Reshaping a minibinder for a CBS domain-containing protein

The target was a CBS domain-containing protein from Spirochaetales.

Target sequence: MQIARIMTKNPFTIGPKAKVTEAQALMRRERIHRLPVVDGGGRLVGIISEKDLLNVSPSPASTLDMYEMSALLAKITVDSVMTKKTIVADEACLIEDAARMLVDNDIGGLPVVNKDHVVVGIVTESDLFKLFIESFGSRKRGLRITCLVPERQGELAELTGALSAKGGNIISLGTFPGEDSTNSIVVIKLEGLEQTQVSAIIEPLIVQELDIREV

Starting binder: DDRDEMKDMILDAAREILDAIGGGNPSARSSLEDMIDFLESNDDVSEDELDEHIRALLKIMFVS

Here is the predicted structure of the unmutated complex.
């Protein structure tokens, strides 16, 4: 699935010359934690996060009172504190790749740009999380299979193929890291087969059956 | 209230993953158990703490 299907389209944005207090007010009002920073043409020039705003200080050695601090913060512009080297996705980016980009780079949001570098959307860790729990926790009843499988090319296709060939209808499929780099945990929800049938089908294809139950 | 709803969603997901993976990944099990204990023991969880746990769940799901 491409991220364009689940992204927040036309996200709130802010200009690079806007004040950080304006960015903070927008984030608070709309209950968002980051804003793409765009130029007059809507092209991405940076990203500013709520964390970036918490780290703003006029002077590390400052003993300014609250009124003086407010006045100085009101003069600080978004471009002076924003992240300029942003990690972005295009509309054709897969959800899996977007999740890796977010986790690997320790970022909470991923601006989506078109071929002209114009912001068309944003995808967050919470968006992907909500999609996962909706998919993994499907309301459809079925037999849930948890197994440890070898980490090798074609293993998942062989496993799902064997189940389908015997009349199993796969409702959902998830993978998780296994015990080490040589294996992974596969969770399948299916219908159309009984537990003993499933155990027999998967046994020669897996390292270990961890659990099978009706859900 | 939005934080409470997100907290409940994280707890539900962590419990479901923990139940699904069982003993197959002791490190992930330990992380999920710690996450569940923390969230169950704390009524007022900050946005940053929720984000950290979401990232941990995504790491379990999508990064090997």
């Amino acid at each position: 699935m491409q991220i364009a299907r689940i992204m927040t389209k036309n996200p709130f944005t802010i200009g690079p010359k806007a004040k950080v207090t304006e960015a903070q007010a927008l984030m608070r009002r709309e209950r968002i934690h980051r804003l793409p920073v765009v130029d007059g043409g809507g092209r991405l020039v940076g990203i500013i996060s709520e964390k970036d705003l918490l780290n703003v200080s006029p002077s590390p050695a400052s003993t300014l009172d609250m009124y003086e601090m407010s006045a100085l913060l009101a003069k600080i512009t978004v471009d002076s504190v924003m992240t300029k080297k942003t990690i972005v996705a295009d509309e054709a980016c897969l959800i899996e790749d977007a999740a890796r980009m977010l986790v690997d780079n320790d970022i909470g949001g991923l601006p989506v740009v078109n071929k002209d570098h114009v912001v068309v959307g944003i995808v967050t860790e919470s968006d992907l999380f909500k999609l996962f729990i909706e998919s993994f926790g499907s309301r459809k009843r079925g037999l849930r299979i948890t197994c440890l499988v070898p980490e090798r090319q074609g293993e998942l296709a062989e496993l799902t193929g064997a189940l389908s060939a015997k009349g199993g209808n796969i409702i959902s499929l998830g993978t998780f890291p296994g015990e080490d780099s040589t294996n992974s945990i596969v969770v399948i929800k299916l219908e159309g087969l009984e537990q003993t049938q499933v155990s027999a089908i998967i046994e020669p294809l897996i390292v270990q059956e961890l659990d099978i139950r009706e859900v | 209230d939005d934080r409470d709803e997100m907290k409940d969603m994280i707890l539900d997901a962590a419990r479901e993953i923990l139940d699904a993976i069982g003993g197959g990944n002791p490190s992930a099990r330990s992380s999920l158990e710690d996450m569940i204990d923390f969230l169950e023991s704390n009524d007022d969880v900050s946005e940053d703490e929720l984000d950290e746990h979401i990232r941990a769940l995504l790491k379990i799901m999508f990064v090997s």

Every structure and outcome here is a computer prediction, not a laboratory measurement.

Trial 1 made four swaps in the binder: D1->Y, M6->L, I17->F and I54->M. D1 had no lasting contact, M6 and I17 rested on the target's F129 and F176 respectively, and I54 lay against its E125 and F129. The variant was expected to be a weaker binder than its parent, the best design so far. It could not be placed reliably on the target, so no single swap could be blamed.

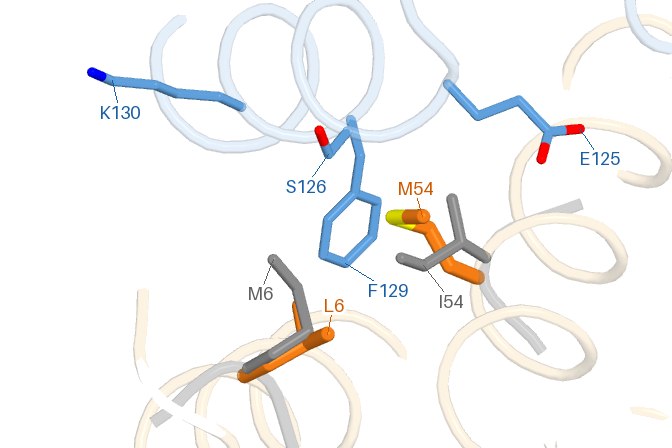
The binder's I54->M and M6->L beside target E125, S126, F129 and K130, with old side chains in gray, new ones in orange and target residues in blue. Throughout, dashed lines are the polar contacts of just the one model drawn; the text follows the consensus of the predictions, so the two can differ.

Trial 2 combined A20->L, E47->D, D51->E and L57->F. In the first helix, A20 made a backbone hydrogen bond to target T146 and touched V187. In the third, E47 hydrogen-bonded to target H33, D51 grazed E125, and L57 leaned on F129. Predicted binding was about the same, and the parent stayed. L20 reached target F136, R144 and V187, and F57 added F132, but D47 nearly let go of H33. E51 formed a salt bridge with target R34 while sitting near the like-charged E125. With some packing also lost elsewhere, gains and losses may have cancelled.

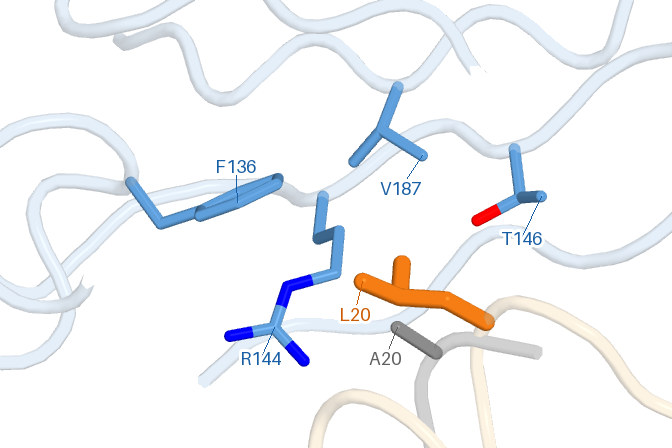
A20->L with target F136, R144, T146 and V187.

Trial 3 paired A20->Y, at the same spot by target T146 and V187, with G24->V, at a loop glycine that skimmed target G178, E179, I185 and L210. The pair was expected to bind much like the parent and was not kept. Y20 hydrogen-bonded to target R144 and spread over T146, F176 and V187, while V24 settled against E179, I185 and L210. There was evidently room for larger side chains, but the contacts did not explain why filling it brought no gain.

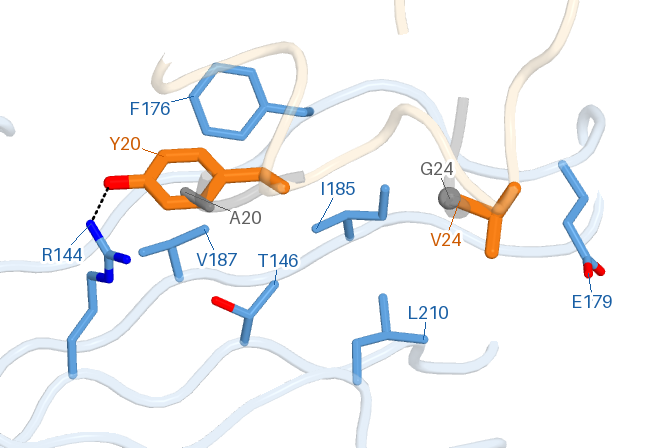
A20->Y and G24->V among target R144, T146, F176, E179, I185, V187 and L210.

Trial 4 brought in D2->L, G24->S, N25->M and M61->R. D2 brushed target R31 and G24 made its light contacts, while N25 hydrogen-bonded to the target backbone at P177 and G178. M61, in the third helix, lay on target F132 and F176. The prediction was for a far weaker binder, with no dependable placement. Putting a charged arginine against two phenylalanines was a plausible cause, as was removing the asparagine's hydrogen bonds, but the trial did not separate them.

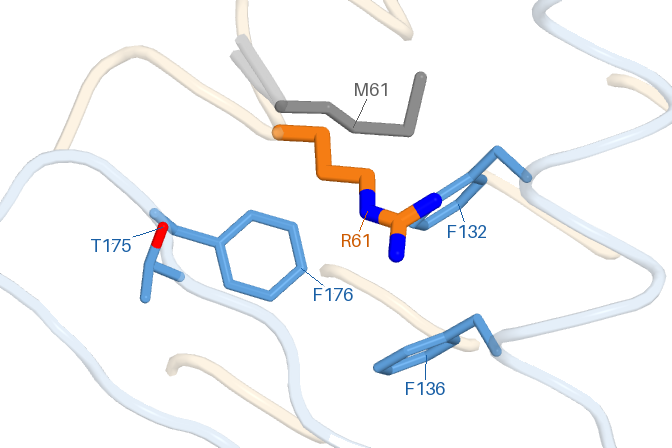
M61->R, overlaid on the parent's pose, with target F132, F136, T175 and F176.

Trial 5 tried M9->A, E16->I, K59->N and I60->L. M9 had covered target F129, K130 and I133, while E16, K59 and I60 touched target F136, V103 and F176 respectively. This design was expected to bind more weakly, and its position on the target was uncertain. Trimming methionine to alanine may have removed useful nonpolar packing, though any of the other swaps could have contributed.

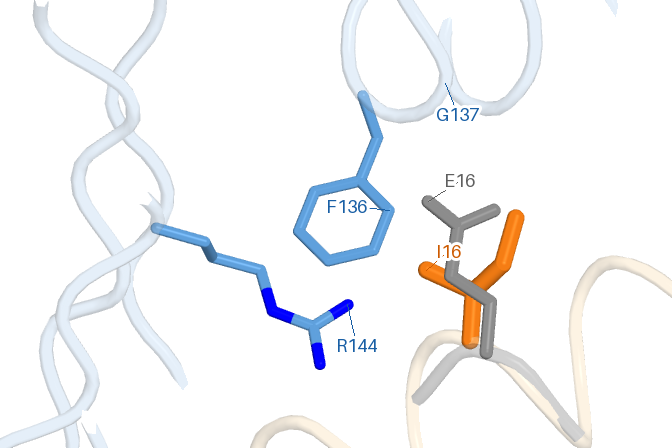
E16->I, overlaid on the parent's pose, near target F136, G137 and R144.

Trial 6 changed one residue, R55->V. From the third helix, this arginine lay against the target's D106 and E125 and formed salt bridges with both. A far weaker binder was expected, and no convincing bound arrangement emerged. Valine is short and uncharged, so the likely cost was leaving the two acidic groups without their positive partner.

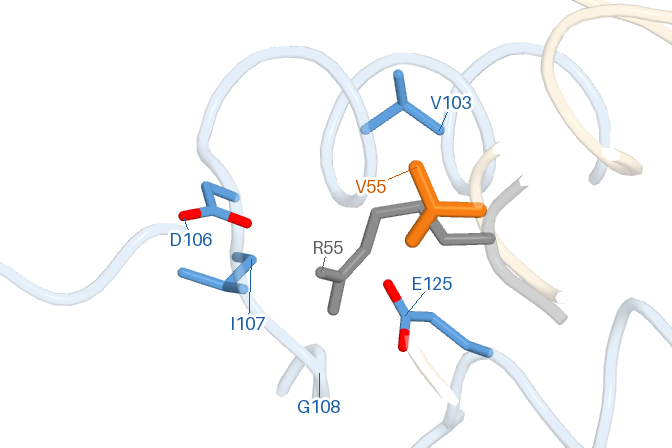
R55->V with target V103, D106, I107, G108 and E125.

Trial 7 made L58->V and F62->Y further along that helix, where L58 had touched target E125 and F62 target A99. The result was expected to be a stronger binder, and it replaced the starting design as the parent. V58 fitted against target A99, E125 and L128. Y62 nestled among target I95, A99, L128 and F132, hydrogen-bonding to the backbone of the last two. Tyrosine keeps an aromatic ring and adds a hydroxyl, which may suit a nonpolar site with exposed backbone, and the smaller valine may have let the helix sit closer. Neither swap was tested alone.

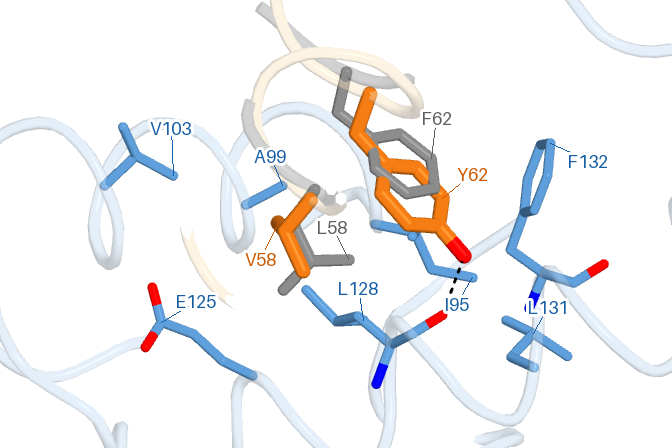
F62->Y and L58->V with target I95, A99, V103, E125, L128, L131 and F132.

Trial 8 applied E16->A, D19->R, N25->H and V58->L to the new parent. E16 had rested on target F136, D19 had salt bridges with R144 and R213, N25 bonded to the backbone of P177 and G178, and V58 met A99, E125 and L128. Expected binding was far weaker, with no trustworthy pose to inspect. An arginine at binder position 19 would face two target arginines, making repulsion a reasonable suspect, although three other positions changed with it.

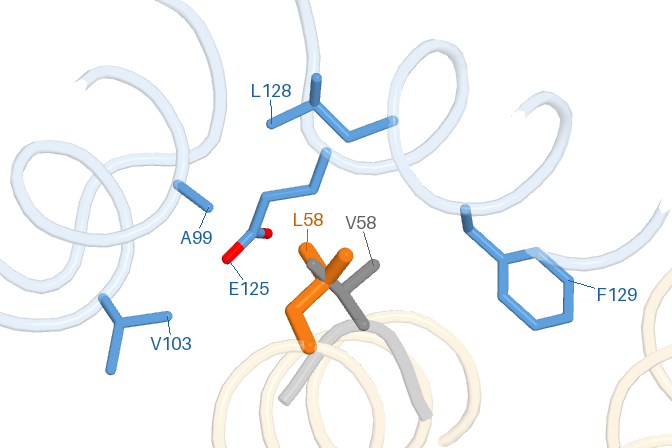
V58->L beside target A99, V103, E125, L128 and F129.

Trial 9 tested G22->P, at a loop glycine with no regular contact with the target. It was expected to be a weaker binder. The proline touched target L210, and binder E16 gained a salt bridge with R144, but the binder's M9, A13 and I17 lost their respective contacts with target K130, I133 and F176. Replacing the most flexible residue with the most rigid may have nudged the first helix out of place.

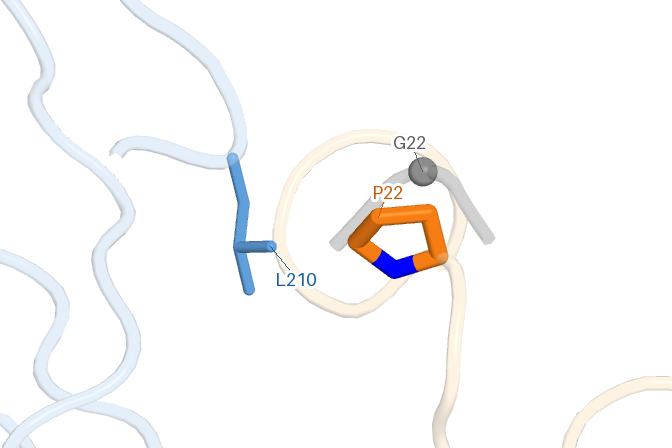
G22->P next to target L210.

Trial 10 combined G22->P with E52->D in the third helix. Neither original residue had a consistent partner on the target. Again the prediction was weaker binding than the parent's. This time the proline met target I185, D52 stayed out of contact, and the same first-helix packing disappeared. The repeated pattern pointed to the proline as the likelier cause.

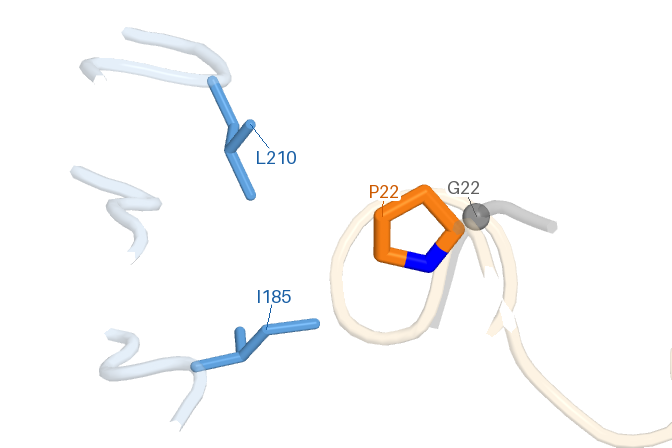
G22->P, with the parent overlaid on the new pose, near target I185 and L210.

Trial 11 introduced E16->L, I17->L, M61->I and S64->N. In the parent, E16 touched target F136, I17 lay on F132 and F176, M61 lay on F129 and F132, and the terminal S64 just reached P177. Together the swaps were expected to make a stronger binder, and all four were carried forward. L16 spanned target F132, F136 and R144, L17 kept both its partners, I61 held only F132, and N64 had no lasting contact. Leucine probably suited the aromatic surface better than glutamate had, though its share of the gain was not isolated. Meanwhile, binder D19 lost its salt bridge with target R144 and ended up near D211.

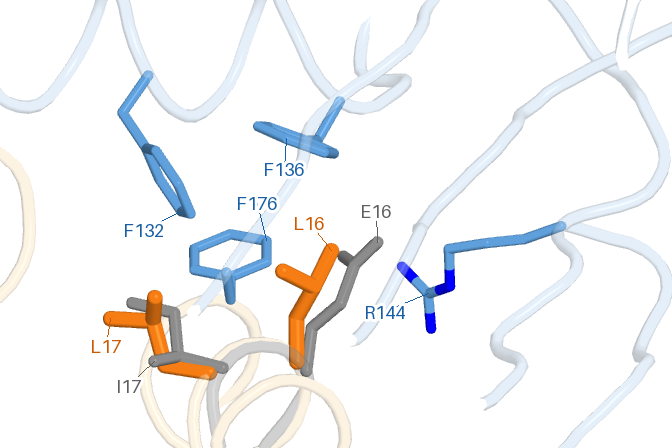
E16->L and I17->L, with the parent overlaid on the new pose, against target F132, F136, R144 and F176.

Trial 12 made the single swap D19->P, at the first-helix aspartate that now sat close to the negative charge of target D211. Stronger binding was predicted, and this variant became the parent. P19 rested against target T146 and D211, while binder M9 regained target K130 and binder D12 picked up I133. Proline often disrupts helices, but here relief from charge repulsion may have outweighed that cost, or a local change in shape may itself have helped.

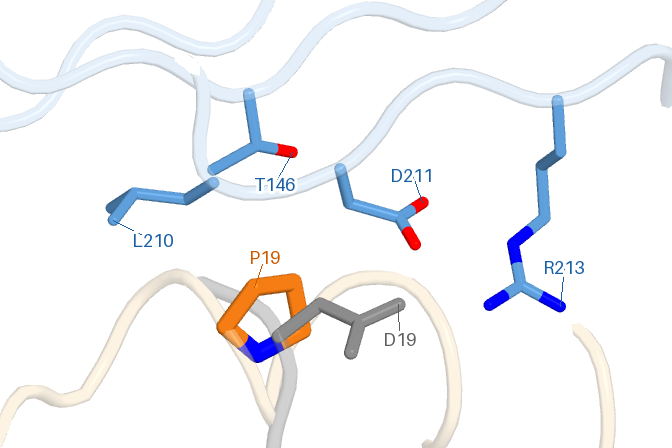
D19->P with target T146, L210, D211 and R213.

Trial 13 tried G23->E, at another loop glycine without a steady partner. Expected binding was essentially unchanged, so the parent was retained. The glutamate did not engage the target either, which probably explained its lack of effect.

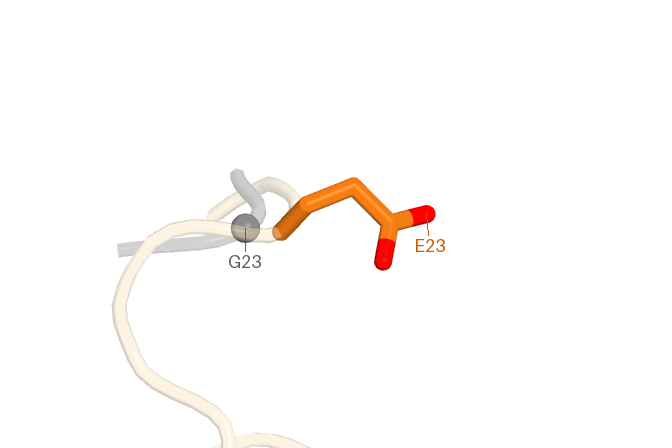
G23->E, with no target residue close enough to draw.

Trial 14 made L17->F in the first helix, where leucine lay against target F132 and F176. This was expected to be a far weaker binder. F17 touched the same two rings, but binder M9 lost target K130, and binder D12 lost both its contact with I133 and its salt bridge with R144. The bulkier ring may have levered the helix away from the target. Phenylalanine at this position had also been part of the trial 1 variant, consistent with a limit on size.

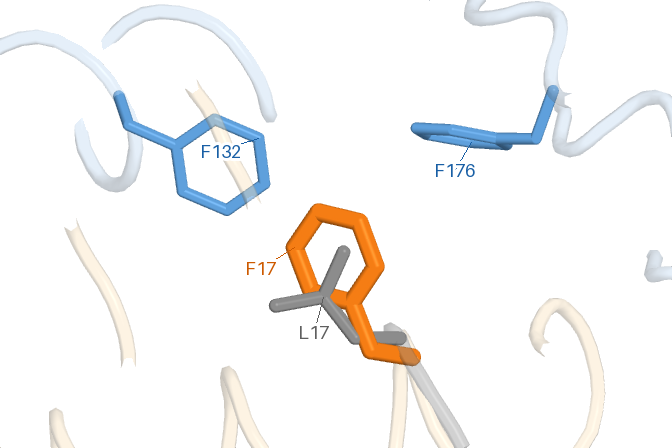
L17->F against target F132 and F176.

Trial 15 paired G23->E with H53->F in the third helix, two positions that made no sustained contact with the target. The variant was expected to be neither a stronger nor a weaker binder, and it was set aside. Both new side chains stayed out of the interface, presumably leaving them little influence.

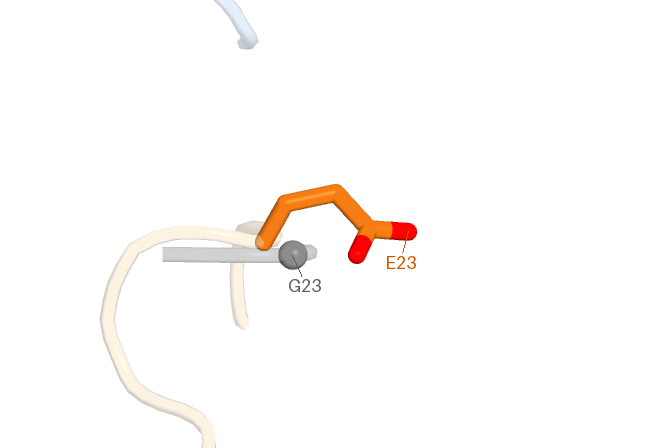
G23->E in the double swap, with no target residue near enough to show.

The best design overall came from trial 12 and was expected to be a far stronger binder than the start, with a confidently predicted interface. It carried E16->L, I17->L, D19->P, L58->V, M61->I, F62->Y and S64->N.

Final binder: DDRDEMKDMILDAARLLLPAIGGGNPSARSSLEDMIDFLESNDDVSEDELDEHIRALVKIIYVN

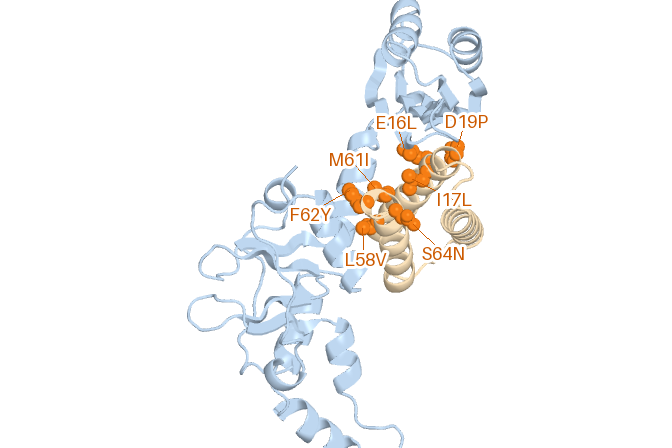
The whole final complex, with the target in pale blue, the binder in pale orange and side chains that differ from the start as orange spheres.

For this target, the predictions favored two helices laying nonpolar side chains across a surface rich in phenylalanine. The binder's M6, M9, I10, A13, I54 and L57 gathered around target F129. Leucines at 16 and 17 covered target F132 and F176, with L16 also reaching F136 and I61 backing them up on F132. A compact valine at 58 and a tyrosine at 62, which hydrogen-bonded to the backbone of target L128, were favored as a pair. Charge mattered around this patch: arginine at 55 suited the target's D106 and E125, and in the later pose, neutral proline at 19 fared better than aspartate beside target D211.

The predictions argued against trading R55 for a short nonpolar residue, enlarging position 17 to phenylalanine, or stiffening the loop with proline at 22. Arginine at 19 or 61 was also suspect, though seen only alongside other swaps. Larger side chains at 20, 23, 24 and 53 brought no clear benefit in the variants tried, so the predictions seemed to favor matching size and charge at the main contacts over simply adding more of them.